The target is nucleotide kinase from Methanospirillum.

Target sequence: MVNSMSNWKPPRFIITGEQGEGKTTLLLKILAELTNQGIRMQGIAAPGYFSDGIRSGFDILNVHSGRTVELCSAIPTANSTQYGRYYFRSEGLTFGKEILSQVPLPGQVDLLVIDEVGRFEIAGKVWGESIDHIMQTPRPPMIWTVRRSFVDAVTKRWPVQRQRIIDVGSENYDDFIDDMMNEIRLYRSETFHR

Starting minibinder sequence: MSEEERREELRRKLEAAYEEAKRRLDAAPDDQLDEAYEEFLRSISRIAKETSEELQPLWIQLRDKFADELERLIEERRRRSR

Predicted structure:
Amino acid sequence: MVNSMSNWKPPRFIITGEQGEGKTTLLLKILAELTNQGIRMQGIAAPGYFSDGIRSGFDILNVHSGRTVELCSAIPTANSTQYGRYYFRSEGLTFGKEILSQVPLPGQVDLLVIDEVGRFEIAGKVWGESIDHIMQTPRPPMIWTVRRSFVDAVTKRWPVQRQRIIDVGSENYDDFIDDMMNEIRLYRSETFHR
Amino acid sequence: MSEEERREELRRKLEAAYEEAKRRLDAAPDDQLDEAYEEFLRSISRIAKETSEELQPLWIQLRDKFADELERLIEERRRRSR
Repeated sequence: MVNSMSNWKPPRFIITGEQGEGKTTLLLKILAELTNQGIRMQGIAAPGYFSDGIRSGFDILNVHSGRTVELCSAIPTANSTQYGRYYFRSEGLTFGKEILSQVPLPGQVDLLVIDEVGRFEIAGKVWGESIDHIMQTPRPPMIWTVRRSFVDAVTKRWPVQRQRIIDVGSENYDDFIDDMMNEIRLYRSETFHR
Repeated sequence: MSEEERREELRRKLEAAYEEAKRRLDAAPDDQLDEAYEEFLRSISRIAKETSEELQPLWIQLRDKFADELERLIEERRRRSR
């Protein structure tokens, strides 16, 4: 029934890099590969959008359904809250928080995805409270994106027993994906008898 | 006012905000660097609200230029303090 694998703890995978270096692009590429291998995921990604060649904001993407709404704009807008350089819309924040509040049921969700975790989340803003809740409940393996400068603070704020970090500039992601697949297989094994 | 005059006025306003932010950053204690940076972002938000839609791309470009420089200065200062 329960064996030595019942002491398994869910790992956190981190894609690190600076703004504009392609963390979200690499994340989505990895998620597409995992989807092709039958991995079921829950969470959010925040791809940037452009107008006239200028990054004009970010969308918020439900990684499971593919639904997208606007998260934030580069220009001040009504019914928005400023975090850093961007003006976050209440609808986008609600959309992301609702996705992050869903219980990741064993047998239905193999991977939690959070793009991006940074200084505002460390301070309890944007996704910070959602992440607090996630870290206090049973969960599958996770993948986050985090700017290089915030990795240490994020790790201190939400510690895990096992973590692996890859830089967006890495030339080869195969071992990273293999590690994720192995941890997901172990997770599925841990939940098989439930 | 001509388009060129409006563009020059926008540049001047953002440069003035940047220079004030740099002065505040230089004077700020290490635990107030983020607050000084956020005040810069708030001050240029007020300028954006006065900026015509035509000039918004220039505003974004200049904001990113100055914000990038302020972030670099903050990181340099934090590195020296470690």

All structures and outcomes here are computed predictions; none is measured in an assay.

## Variant 1: S45D

Ser45, on the binder's second helix, rests against target Tyr87 and hydrogen-bonds to it. With S45D installed, the design is predicted to be a far inferior binder, and the starting sequence stays. Aspartate keeps both interactions, but binder Lys49 loses contact with target Pro76. In these surroundings, the cost of stripping water from a carboxylate may go unrepaid.

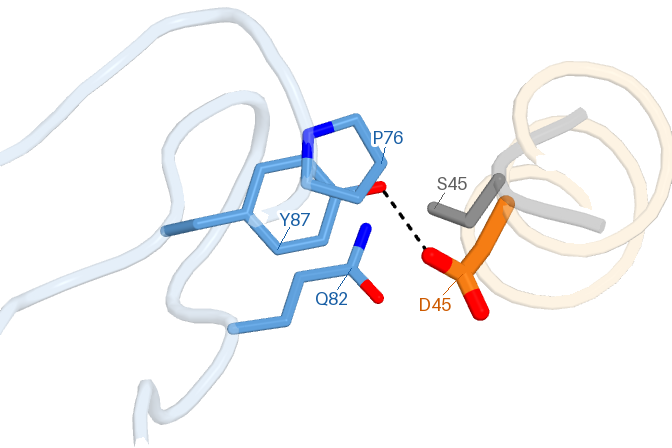
S45D with target Pro76, Gln82 and Tyr87; close-ups show the old side chain in gray, the new in orange and target residues in blue. In every panel, a dashed line is a polar contact in that particular model; some don't hold up in repeat predictions, and the text doesn't count them.

## Variant 2: Q61R

Gln61, on the binder's third helix, has no steady partner on the target. According to the structural model, Q61R leaves binding essentially unaffected, and it is not adopted. Arginine reaches target Ile54, but a flexible, charged chain probably gains little from leaning on a hydrocarbon group.

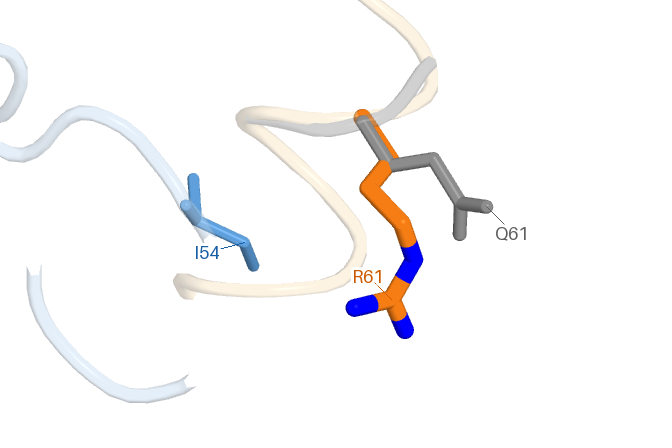
Q61R beside target Ile54.

## Variant 3: Y37D/E38Y/I60L

On binder helix 2, Tyr37 grazes target Arg85 and Arg119, and Glu38 forms a salt bridge with the latter. Binder Ile60, on helix 3, nestles against target Ile54, Ala74 and Ile75. Once Y37D/E38Y/I60L is introduced, binding is expected to decrease sharply relative to the starting design. No reliable complex emerges. Losing the salt bridge or reshaping the nonpolar contact could be responsible, but the three mutations cannot be judged separately.

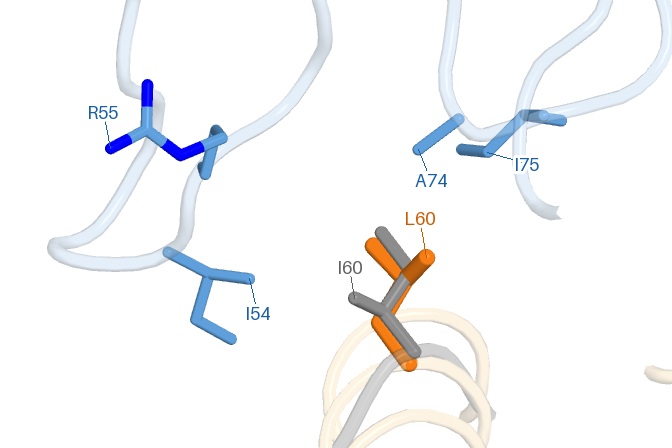
I60L with target Ile54, Arg55, Ala74 and Ile75.

## Variant 4: Q56E

Gln56 of binder helix 3 lies against target Ile75. The predicted affinity conferred by Q56E trails that of the starting design. Glutamate has nearly the same shape and preserves the contact, so the likely penalty is a charge placed beside a nonpolar side chain.

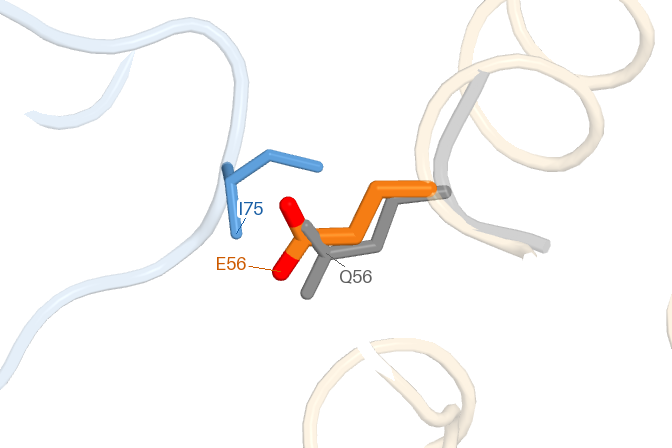
Q56E next to target Ile75.

## Variant 5: E71Y

Glu71 of binder helix 3 forms salt bridges with target Arg85 and Arg147. When E71Y is put into the binder, predicted affinity falls steeply. The variant cannot be placed on the target with confidence. A neutral ring is presumably a poor substitute for a carboxylate between these arginines.

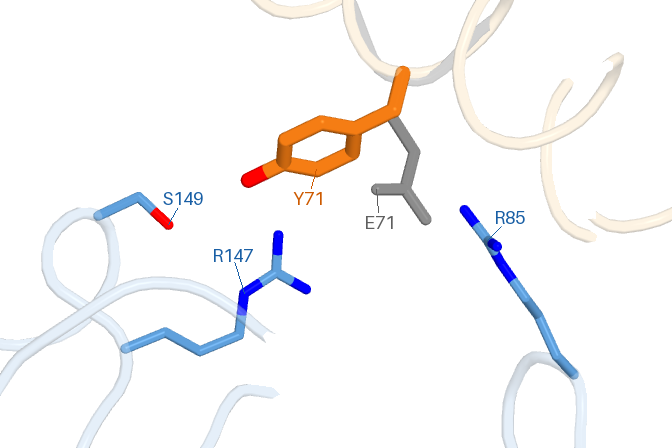
E71Y laid onto the earlier design's pose, with target Arg85, Arg147 and Ser149.

## Variant 6: Q56P

This variant puts proline in place of binder Gln56, the helix 3 neighbor of target Ile75. With Q56P installed, the design is expected to bind far more weakly, and its bound arrangement is uncertain. Proline lacks an amide hydrogen and constrains the backbone, so it may distort a helix that supplies much of the interface.

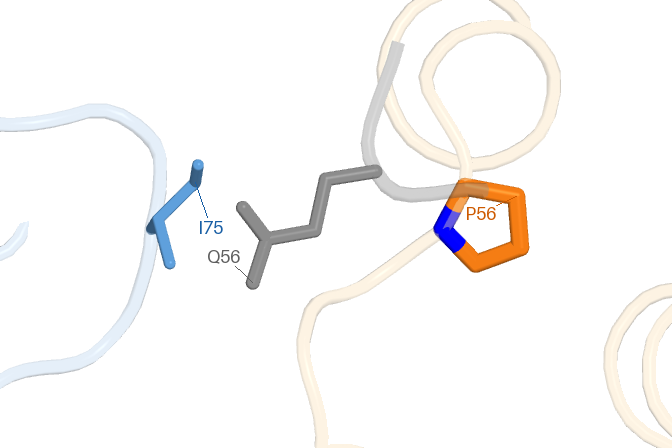
Q56P beside target Ile75.

## Variant 7: S45D/W59Y/R63K

Binder Ser45 contacts target Tyr87 from helix 2. On binder helix 3, Trp59 leans on target Ile75, while Arg63 hydrogen-bonds to the target backbone at Ala74 and Arg85 and lies against the latter residue. According to the structural model, S45D/W59Y/R63K increases binding, and this becomes the best design so far.

Asp45 and Lys63 retain the hydrogen bonds, though not the packing, of their predecessors, and Tyr59 still meets target Ile75. Since S45D alone is strongly disfavored, the smaller residues at 59 and 63 may either accommodate the aspartate or outweigh its cost. No single mutation can be credited.

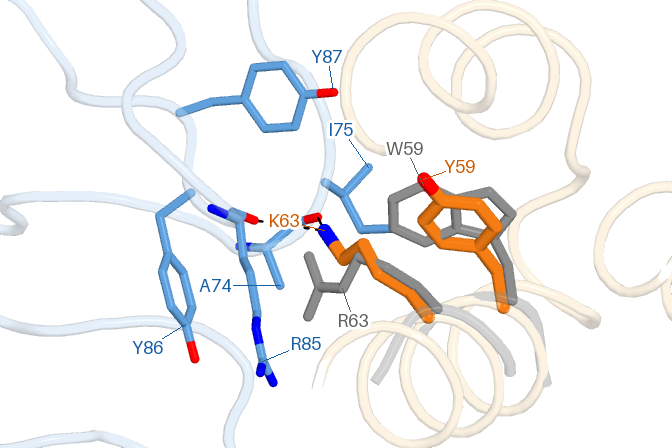
R63K and W59Y with target Ala74, Ile75, Arg85, Tyr86 and Tyr87.

## Variant 8: D64Y

Asp64 of binder helix 3 pairs its charge with target Arg85. With D64Y, binding is expected to decrease relative to the best design so far. Tyrosine touches target Ala74 and Arg85 and hydrogen-bonds to target Tyr86 and the Arg55 backbone. Binder Lys63 gains packing against target Arg85, while binder Gln61 loses a contact with target Ile54. The added interactions apparently fail to make up for the salt bridge.

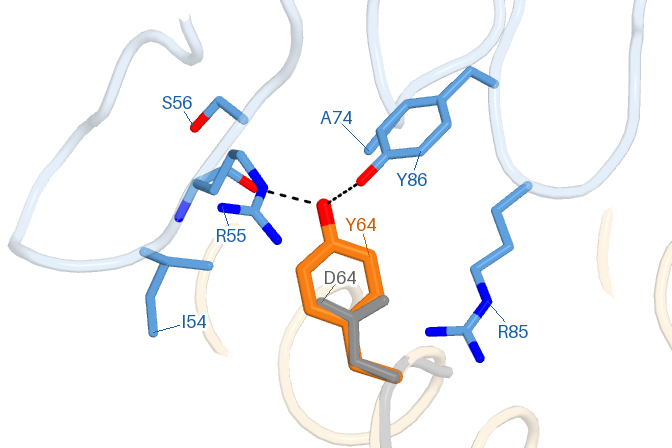
D64Y among target Ile54, Arg55, Ala74, Arg85 and Tyr86.

## Variant 9: L41N

Leu41 of binder helix 2 covers Gly84 in a target loop. The modelled affinity conferred by L41N exceeds that of the best design so far, and the mutation is carried forward.

Asparagine stays against the glycine and adds a backbone hydrogen bond with target Gln82. Elsewhere, binder Asp34 forms a salt bridge with target Arg119, and binder Ile44 and Lys63 settle against target Arg85 and Ala74, respectively. Glycine leaves the main chain exposed, and a compact polar residue probably suits that surface better than leucine does.

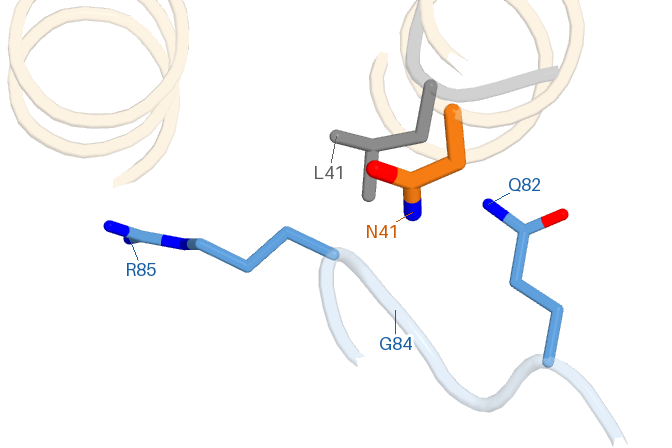
L41N with target Gln82, Gly84 and Arg85.

## Variant 10: Y37F/K63Q/A67E

Binder Tyr37, on helix 2, now rests on target Arg119. On binder helix 3, Lys63 and Ala67 touch target Arg85, and the lysine hydrogen-bonds to the target backbone there and at Ala74. When Y37F/K63Q/A67E enters the binder, computed affinity drops greatly, with no dependable binding geometry. A hydroxyl and a positive charge disappear as a small side chain grows, and this variant cannot show which change matters.

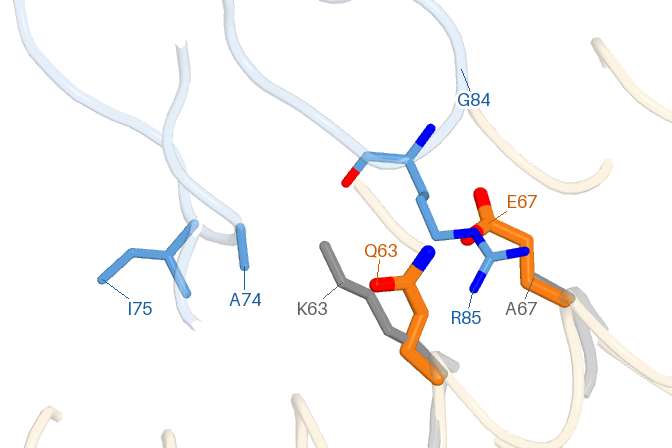
K63Q and A67E laid onto the earlier design's pose, with target Ala74, Ile75, Gly84 and Arg85.

## Variant 11: A48G

Ala48 of binder helix 2 sits against target Pro76. With A48G installed, the design is predicted to be an inferior binder. Glycine only brushes the proline, and binder Lys63 loses its packing against target Ala74. Removing the methyl group probably sacrifices both a snug nonpolar contact and some helix stability.

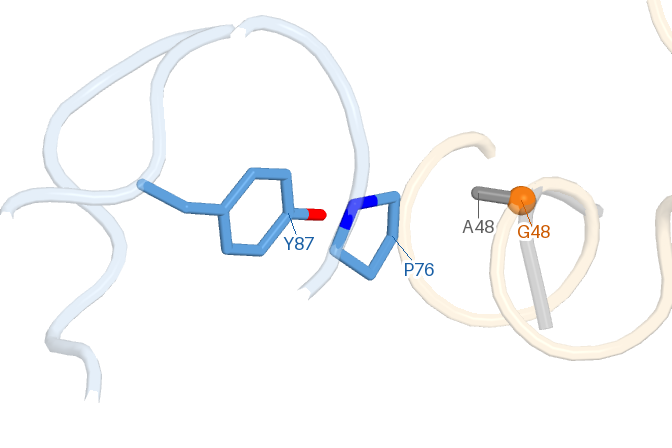
A48G near target Pro76 and Tyr87.

## Variant 12: I60Y

Ile60 of binder helix 3 occupies the nonpolar patch formed by target Ile54, Ala74 and Ile75. According to the structural model, I60Y greatly decreases binding. There is no trustworthy complex to inspect, but a long, flat ring with a polar tip may not fit where a branched aliphatic chain does.

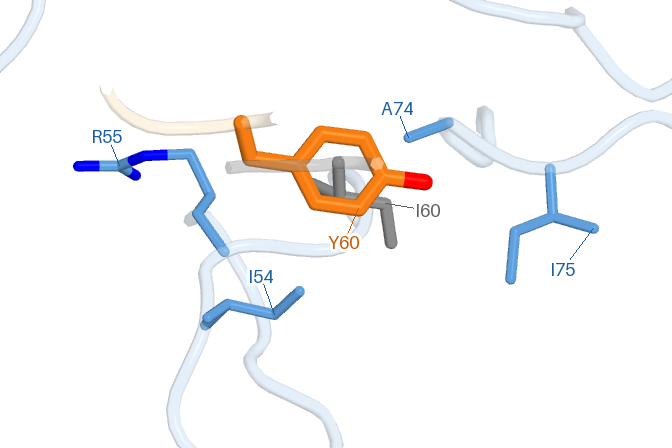
I60Y with target Ile54, Arg55, Ala74 and Ile75.

## Variant 13: A48L

Here leucine replaces binder Ala48, which faces target Pro76 from helix 2. Once A48L is made, binding is expected to fall far below that of the best design so far. Leucine reaches target Ile75 as well as Pro76, but binder Ile44 and Lys63 lose their packing against target Arg85 and Ala74. The extra bulk may prop the surfaces apart; together with the glycine result, this suggests room for about a methyl group.

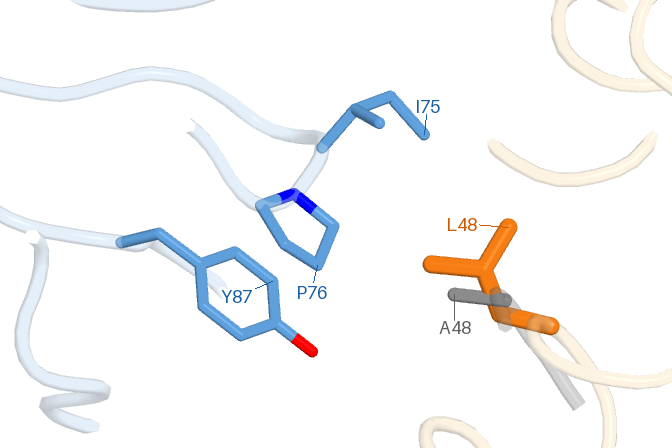
A48L with target Ile75, Pro76 and Tyr87.

## Variant 14: R78D

Arg78, near the end of binder helix 3, makes no lasting contact with the target. The predicted affinity conferred by R78D exceeds that of the best design so far, and the mutation is kept. Aspartate has no steady partner either, and binder Lys63 loses its packing against target Ala74, so the contacts do not explain the gain. A more negative helix may better complement the target's arginines at a distance.

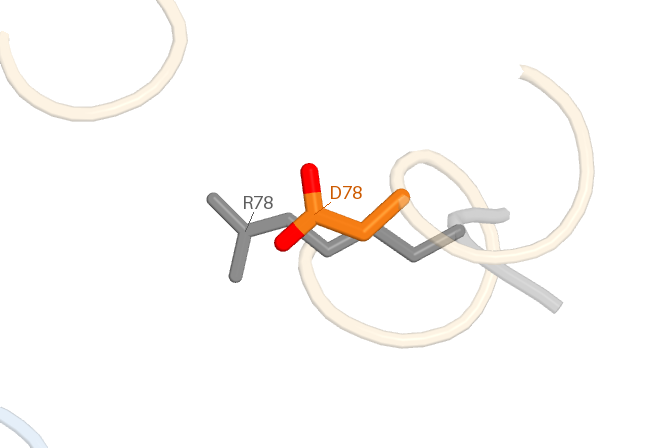
R78D, with no target residue close enough to be drawn.

## Variant 15: I44L

Ile44 of binder helix 2 presses against target Arg85. When I44L is put into the binder, modelled affinity falls. Leucine maintains the contact, but binder Lys63 loses its hydrogen bond to the target Ala74 backbone, and its charge comes close to that of Arg85. Moving the side-chain branch seems to unsettle the neighboring polar interactions.

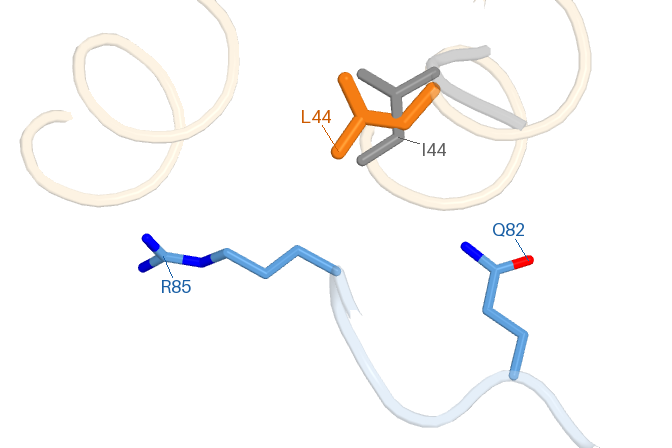
I44L beside target Gln82 and Arg85.

## Variant 16: Y37H/D64N/R82M

Binder Tyr37, on helix 2, lies over target Gly84 and Arg119. Binder Asp64, on helix 3, pairs with target Arg85, and the binder's terminal Arg82 skims target Asp152. With Y37H/D64N/R82M installed, the design is predicted to be a much poorer binder, and its position on the target is unresolved. Neutralizing Asp64 is a plausible cause, consistent with D64Y, although the other mutations may contribute.

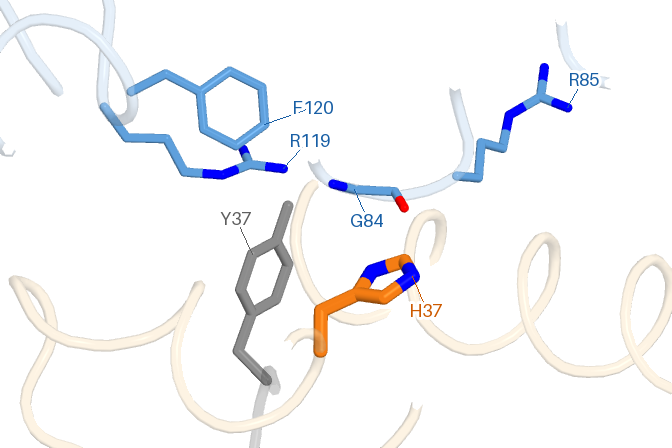
Y37H with target Gly84, Arg85, Arg119 and Phe120.

## Variant 17: N41W

Asn41 of binder helix 2 touches target Gly84 and makes a backbone hydrogen bond with target Gln82. According to the structural model, N41W decreases binding severely. Tryptophan keeps these interactions and extends to target Arg85, but binder Ile44, Lys63 and Ala67 all lose their packing against that arginine. The indole appears to crowd them out, again suggesting that this position suits a compact residue.

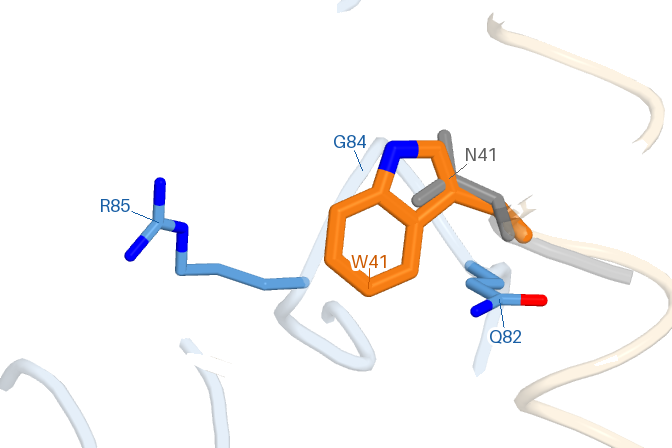
N41W with target Gln82, Gly84 and Arg85.

## Variant 18: A67E

Ala67 of binder helix 3 abuts target Arg85. With A67E alone, binding is expected to decrease sharply relative to the best design so far, and no convincing complex is found. Although glutamate can pair with arginine, here it probably lacks room and may be repelled by binder Asp64, Asp68 and Glu71. This mutation could also be enough to account for variant 10.

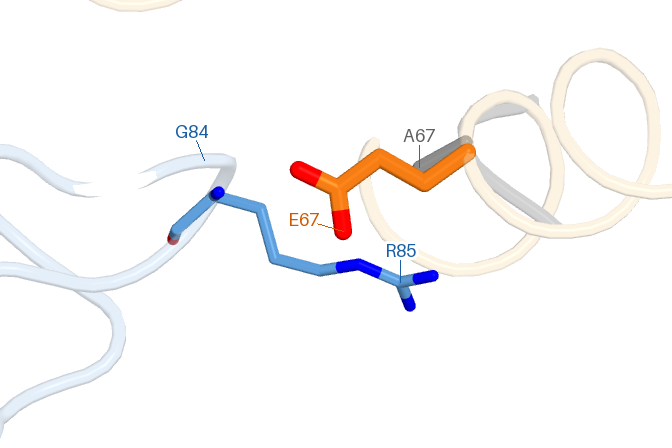
A67E laid onto the earlier design's pose, with target Gly84 and Arg85.

## The resulting design

The best design overall is variant 14, which carries L41N/S45D/W59Y/R63K/R78D and is predicted to bind far better than the starting minibinder.

Final sequence: MSEEERREELRRKLEAAYEEAKRRLDAAPDDQLDEAYEEFNRSIDRIAKETSEELQPLYIQLKDKFADELERLIEERDRRSR

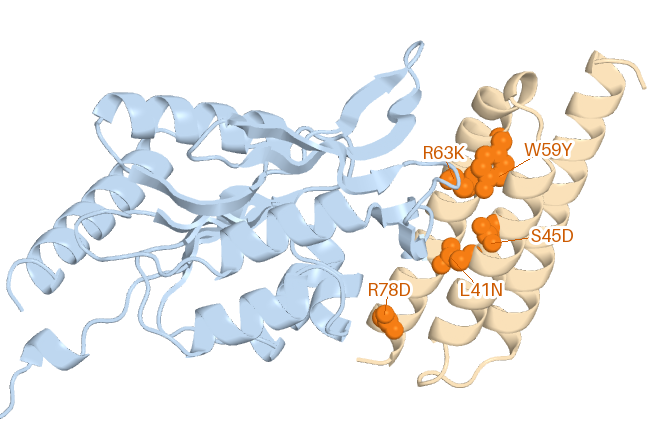
The final complex, with the target pale blue, the binder pale orange and the side chains of L41N/S45D/W59Y/R63K/R78D as orange spheres.

The predictions favor a binder organized around target Arg85. Binder Asp64, Asp68 and Glu71 offer it carboxylates, while Ile44 and the small Ala67 fit closely against it. Binder Lys63 donates hydrogen bonds to the target backbone at Ala74 and Arg85, and binder Glu71 and Glu75 pair with target Arg147. Farther along helix 3, aspartate is preferred to arginine at 78, despite having no steady contact.

The target's nonpolar patch of Ile54, Ala74, Ile75 and Pro76 is best served by binder isoleucine at 60, alanine at 48 and neutral glutamine at 56, with an aromatic ring at 59 alongside. Against target Gly84, the predictions favor compact, polar asparagine at binder position 41, next to Tyr37, which also meets target Arg119. Binder Asp45 hydrogen-bonds to target Tyr87, but is supported only in company with Tyr59 and Lys63.

The predictions argue against replacing the acids at binder positions 64 and 71, adding bulk at 41, 48, 60 or 67, and shifting the branch at 44. They also disfavor glycine at 48 and proline or glutamate at 56. A larger side chain that reaches more of the target is not favored when it costs the charge pairing or close packing around Arg85.